# Designing a minibinder against a phage tail protein

The target is a phage tail protein from Oxalobacteraceae, or possibly one domain of it.

Target sequence: MTQKYKVKVSNTVLVPVQGTLADSDGQAQPFKIVLVCERLAAKQLRTAFNTLNVVDIPQFLTPLIKGWREQDLVLEQDGTPAEFCSEALEALFNIAGIPQLVFNTYNAESAAKAKN

Starting design, a minibinder of 94 residues: SKLEREIKQALASFVLGIFGYLNNLESMSDEEKAAYISEIIEDWKKLKAFKDSSISFDEKEKAIKLIIDGKTYTIPDDENAEELKKLAKILAKQ

The site on the target combines a largely nonpolar patch, including L40, A48, L52, F60, P63 and L64, with polar and charged residues such as N11, E38, K43 and Q44. All structures and binding outcomes here are computed rather than measured. Each trial alters the best design so far and is compared with it, beginning with the starting design, which cannot be placed on the target with confidence.

## The middle of binder helix 1

Trial 1 combines L16K in helix 1 with I75S in strand 3. Neither original residue has a known partner, since the starting pose is uncertain. Predicted affinity falls, and the pair is discarded. The pose remains unresolved, so contacts offer no explanation, although making two nonpolar side chains polar could harm either the fold or a binding surface.

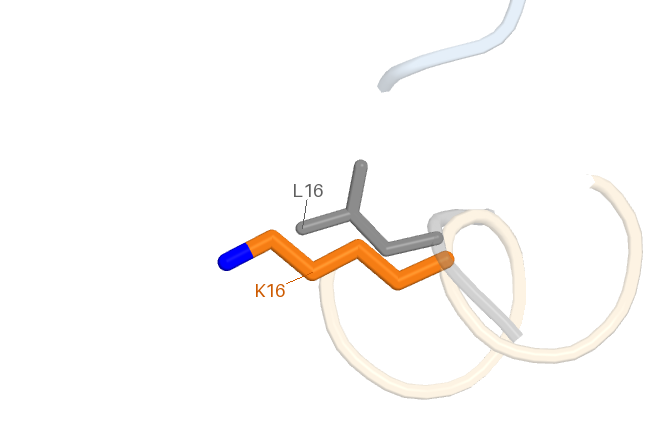
L16K is shown with the old binder laid onto the new pose, the old side chain gray and the new one orange; target residues, blue in close-ups, are too distant to appear here. Each close-up shows one of several predicted models, with close polar atoms joined by dashes; the description keeps to bonds found in a majority of the models.

Trial 2 makes V15R, replacing a valine whose contacts are likewise uncertain. Computed binding goes down, and valine stays. There is still no reliable pose, but a long, charged side chain may be a poor substitute on this nonpolar stretch of helix.

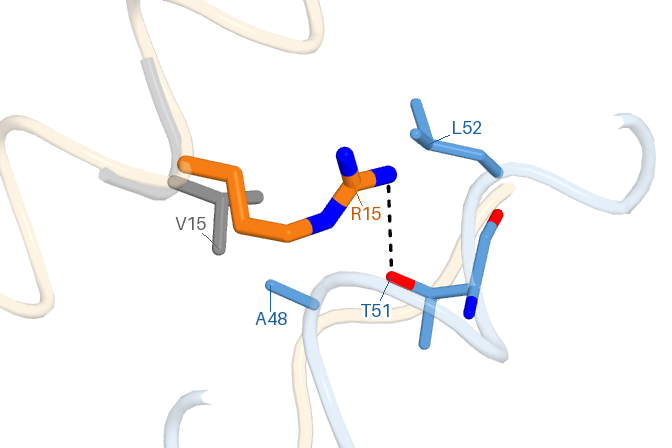
V15R is shown with target residues A48, T51 and L52.

Trial 3, G20A, adds a methyl group to a glycine with no assignable partner. The substitution is predicted to strengthen binding and is carried forward. The binder now takes a defined position, with A20 against target E38. Alanine favors a helix more than glycine does, so it may steady helix 1 while supplying a small contact surface.

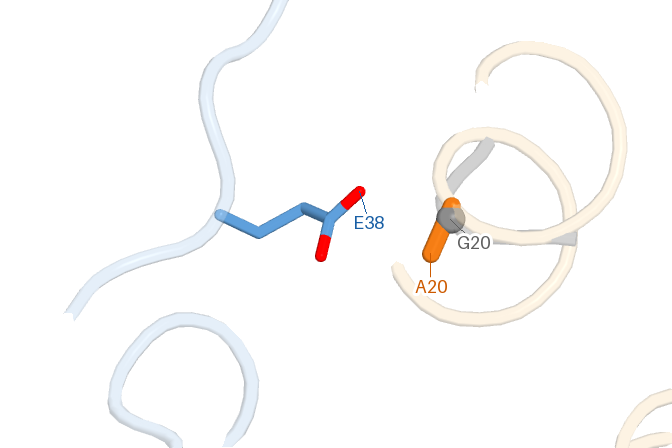
G20A is shown with target residue E38.

## The surface facing target L40 and Q44, and the helices around it

Trial 4 makes F19S in helix 1, where the phenylalanine rests on target Q44 and T47. The change is predicted to be neutral and is not kept. S19 meets target L40, while binder S13, V15 and L16 gain contacts with target P63, T51 and F60, respectively. Binder N23 loses its hydrogen bond to target Q44, and the gains and costs appear to cancel.

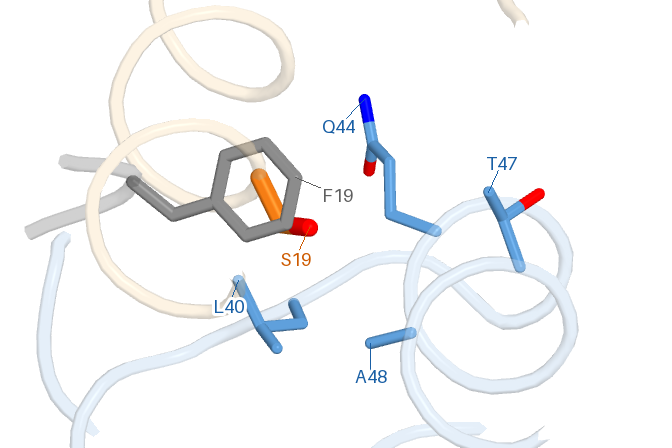
F19S is shown with target residues L40, Q44, T47 and A48.

Trial 5, E83D, shortens a helix 3 glutamate that only grazes target M1. Predicted affinity is about the same, so E83 remains. The aspartate lies against M1 and hydrogen bonds to its backbone, but chain ends are often mobile, and such a contact may be worth little.

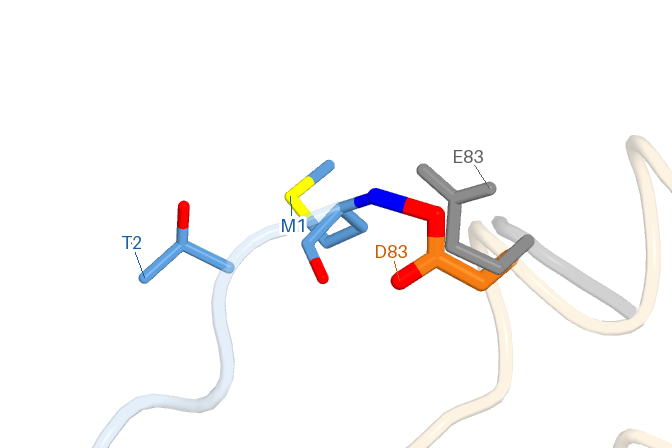
E83D is shown with target residues M1 and T2.

Trial 6 makes F19A, again removing the ring that lies on target Q44 and T47. Predicted affinity rises, and this becomes the best design so far. Like serine, alanine touches target L40, and binder S13, V15 and L16 gain the same contacts. The bond from binder N23 to target Q44 is lost, as is the contact of binder Y73 with target T51. Removing the ring seems to let helix 1 settle onto the nonpolar patch. Alanine probably outperforms serine because it better suits both a helix and a leucine neighbor.

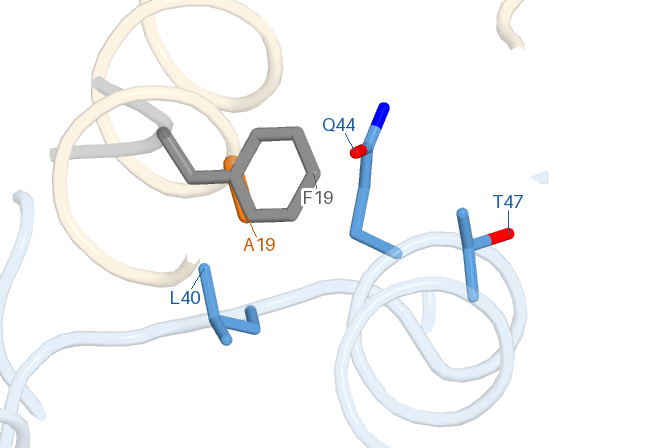
F19A is shown with target residues L40, Q44 and T47.

Trial 7, W44G, replaces a helix 2 tryptophan that has no persistent contact with the target. The substitution is predicted to be deleterious and is dropped. Glycine makes no lasting contact either, but binder Y36 loses a hydrogen bond to target N11, and binder E79 loses a salt bridge to target K43. The tryptophan probably supports the fold that positions these residues.

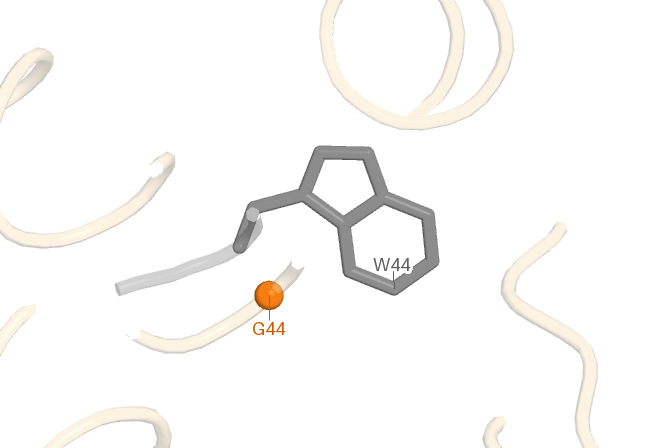
W44G is shown, with no target residue near enough to draw.

Trial 8 makes L25K at a helix 1 position with no regular target partner. Computed binding is essentially unchanged, and the lysine, which also finds no partner, is not adopted. Hydrogen bonds form from binder A19, N24 and S27 to target Q44, R39 and N11, respectively, while binder V15, N23 and Y36 give up contacts. The exchange appears to be even.

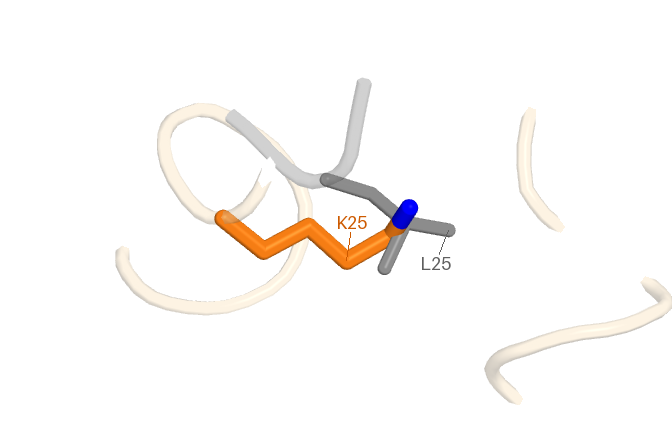
L25K is shown, with no target residue within drawing distance.

Trial 9, N23S, shortens an asparagine that touches target L40 and Q44 and hydrogen bonds to the backbone of target R39 and A41. Computed binding goes up, and serine is retained. It keeps the bond to A41 and nestles against L40 and A41. Binder L22 now reaches target Q44, although binder Y36 loses its bond to target N11. A closer fit against this target loop may matter more than the hydrogen bonds surrendered.

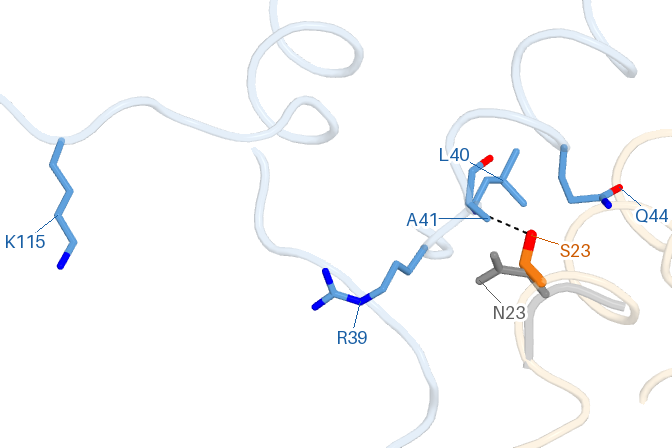
N23S is shown with target residues including R39, L40, A41 and Q44.

Trial 10 makes A81V in helix 3, where alanine does not steadily engage the target. Predicted affinity holds level, and alanine stays. Valine is no more engaged, which probably explains the indifference.

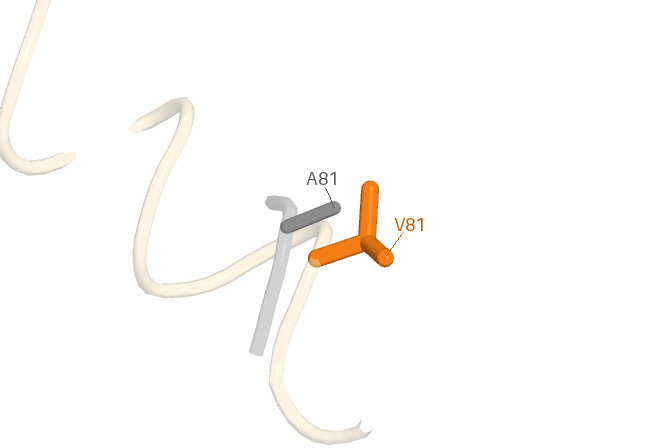
A81V is shown, with no target residue close enough to include.

Trial 11, A19L, enlarges the alanine that touches target L40. It is predicted to be neutral, so A19 remains. Leucine reaches target Q44, T47 and A48 instead. Binder L16 gains target L52 and binder S23 bonds to target Q44, while binder V15 loses target A48. Small size alone therefore cannot explain position 19. The variants together suggest a preference for an aliphatic, helix-favoring side chain over an aromatic or polar one.

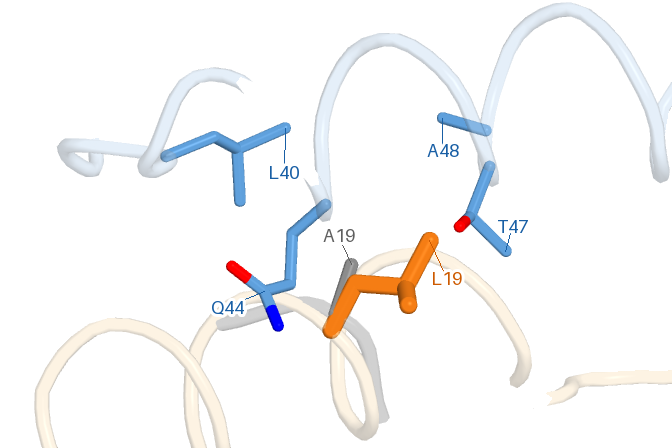
A19L is shown with target residues L40, Q44, T47 and A48.

## The nonpolar patch and its polar rim

Trial 12 pairs L11G with L16F. Binder L11 lies on target L52, and binder L16 on target F60, P63 and L64. Predicted affinity falls sharply, and both leucines are kept. G11 scarcely reaches L52, whereas F16 keeps the old partners and adds target L40, A48 and L52. Binder Q9 and S13 lose target Q59 and P63, though binder Y36 regains its bond to target N11. Glycine may loosen the helix, or the ring may crowd the patch; this trial cannot separate the two.

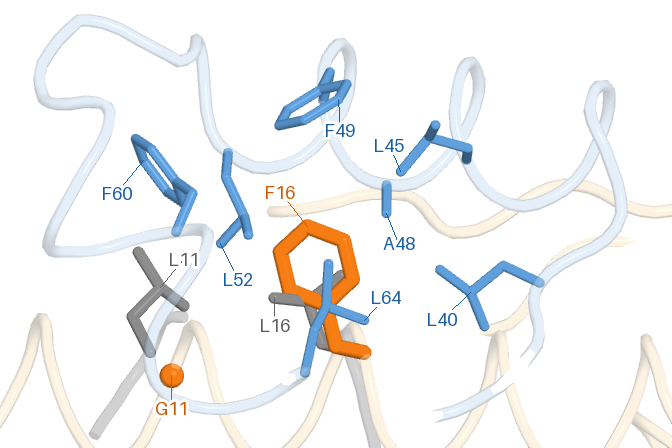
L11G and L16F are shown with target residues including L40, A48, L52, F60 and L64.

Trial 13 makes Y36R in helix 2, where tyrosine leans on target E38 and hydrogen bonds to it. Computed binding stays about the same, and tyrosine is retained. Arginine forms a salt bridge with E38, apparently a fair replacement for the original interaction.

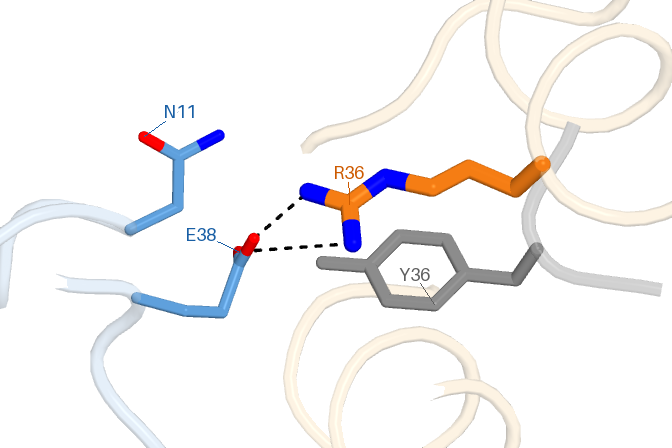
Y36R is shown with target residues N11 and E38.

Trial 14, N24D, puts a charge on a residue that contacts target N11 and hydrogen bonds to the backbone of target R39. Predicted affinity shows no clear change, so N24 stays. Aspartate only brushes N11 and lacks the backbone bond, and binder Y36 no longer presses against target E38. These lost contacts do not explain the neutral result.

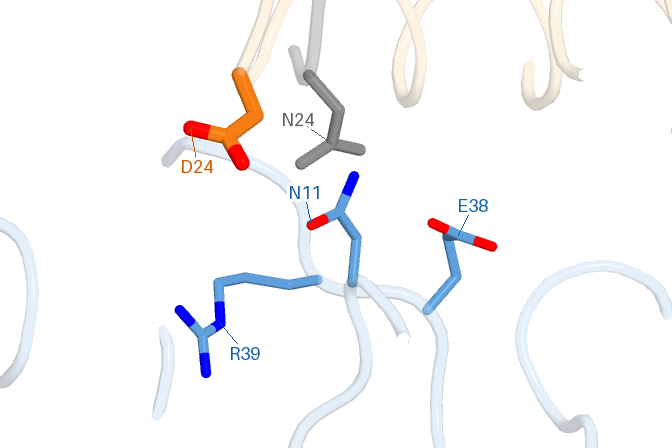
N24D is shown with target residues N11, E38 and R39.

Trial 15 combines L22D and L25K. Binder L22 touches target Q44, while L25 has no steady partner. The pair is predicted to be beneficial, and both substitutions are carried forward. D22 still touches Q44, and K25 remains free of the target. Farther along the helix, binder K8 gains a hydrogen bond to the backbone of target V54 and a contact with target V55, and binder L16 reaches target L52. Aspartate may suit the polar rim better than leucine. The neutral result for L25K alone points toward L22D, but it came before N23S, and a joint effect remains possible.

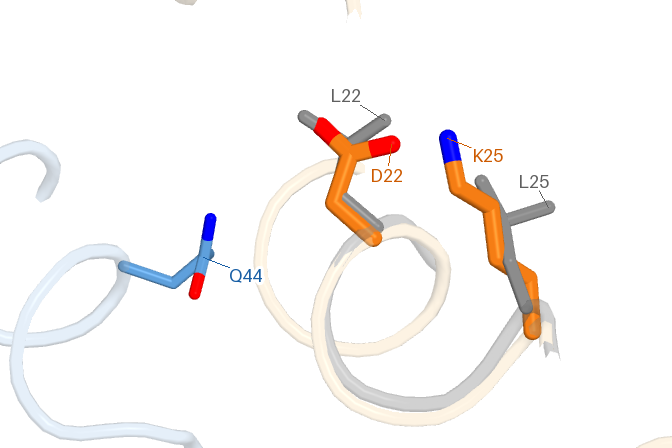
L22D and L25K are shown with target residue Q44.

## The flanks near target V54 and E38

Trial 16 makes K8N and A20G. Binder K8 lies along target V54 and V55 and bonds to the V54 backbone, while binder A20 meets target E38. Predicted affinity is much lower, and the pair is rejected. N8 has no stable contact, and G20 only skims target E38 and L40. Binder E32 also parts from target K8, and binder D77 loses its salt bridge to target K43. Reversing the substitution from trial 3 probably contributes, but the share due to K8N is unknown.

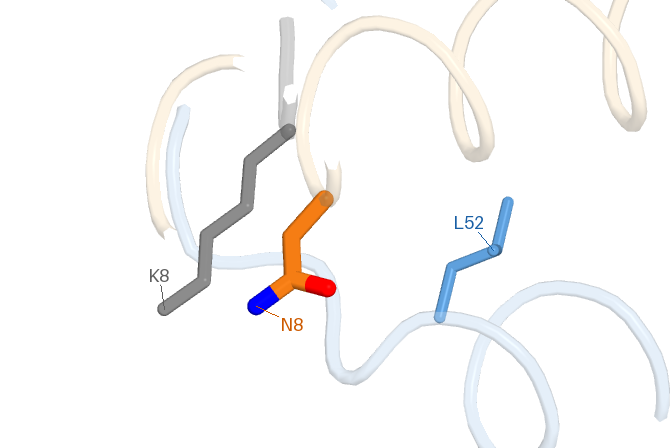
K8N is shown with target residue L52, with the old binder laid onto the new pose.

Trial 17 joins M28Y to Y36N. Binder M28, in a loop, lightly touches target N11, while binder Y36 rests on target K8 and E38 and hydrogen bonds to the latter. Computed binding goes down steeply, and neither change is kept. Y28 makes only glancing contact with target N11 and E38, and N36 has no steady partner. Binder K8 loses its bond to target V54 and its contact with V55, and binder L16 loses target L52. Asparagine may be too short to reach E38 as tyrosine and arginine do, though M28Y could also be responsible.

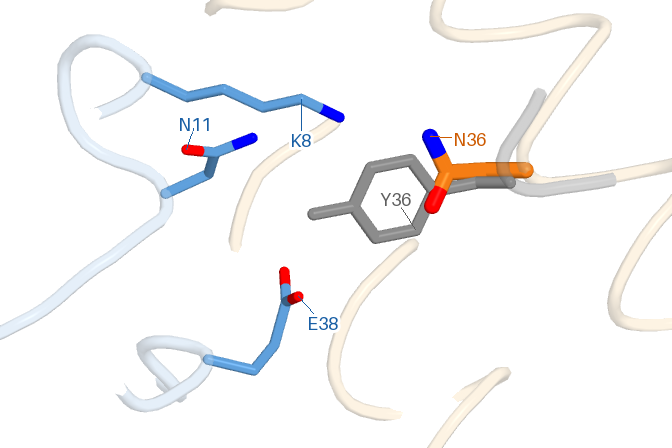
Y36N is shown with target residues K8, N11 and E38.

Trial 18 makes E32D and A35M in helix 2. Binder E32 lies against target K8, and A35 has no consistent target contact. The pair is predicted to weaken binding and is discarded. Neither new residue holds a contact, and binder K8 and L16 suffer the same losses as in trial 17. Changes on this flank may shift the seating of helix 1, but neither substitution can be singled out.

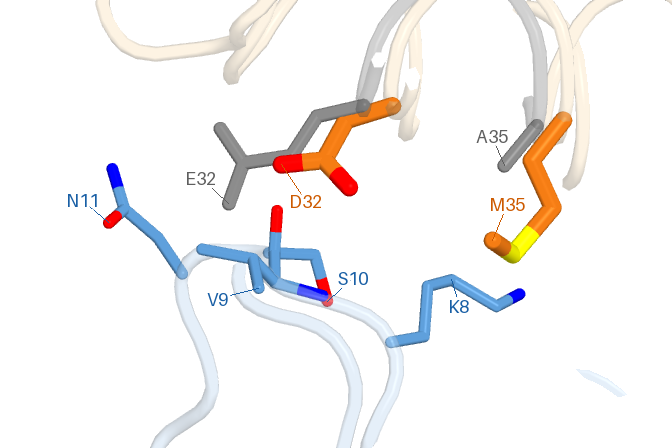
E32D and A35M are shown with target residues K8, V9, S10 and N11.

## The whole interface

The best design overall comes from trial 15 and carries F19A, G20A, L22D, N23S and L25K. Its predicted affinity is far higher than that of the starting design, and its interface is modelled with confidence.

Final sequence: SKLEREIKQALASFVLGIAAYDSNKESMSDEEKAAYISEIIEDWKKLKAFKDSSISFDEKEKAIKLIIDGKTYTIPDDENAEELKKLAKILAKQ

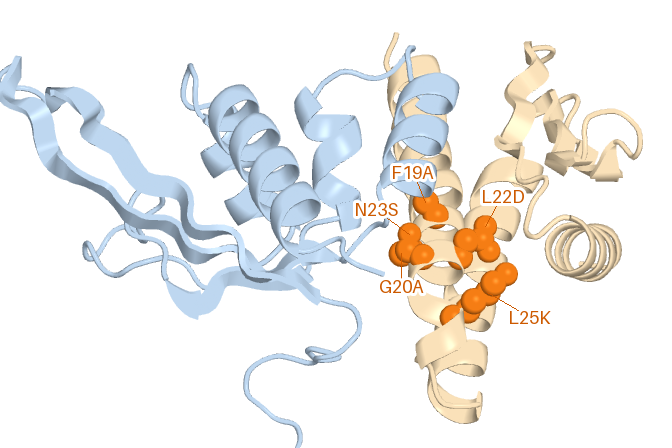
The final complex is shown with the target pale blue, the binder pale orange and the side chains that differ from the start as orange spheres.

The predictions favor a binder whose first helix lays aliphatic side chains, L11, A12, V15 and L16, across the target patch formed by A48, L52, F60, P63 and L64. Along the same helix, they favor alanine or leucine at 19, alanine over glycine at 20, and serine at 23 against target L40 and A41. Aspartate at 22, beside target Q44, is favored together with lysine at 25.

Polar contacts frame this core in the model. Binder K8 reaches the backbone of target V54, tyrosine or arginine at binder position 36 engages target E38, and the acidic binder loop from D77 to E79, which no trial alters, pairs with target K43. The predictions disfavor glycine in place of helical side chains, even at binder W44 outside the interface, and positive charge at binder position 15. Paired substitutions, which give less certain evidence, also argue against lysine or phenylalanine at 16 and against shortening the binder side chains at 8, 32 and 36.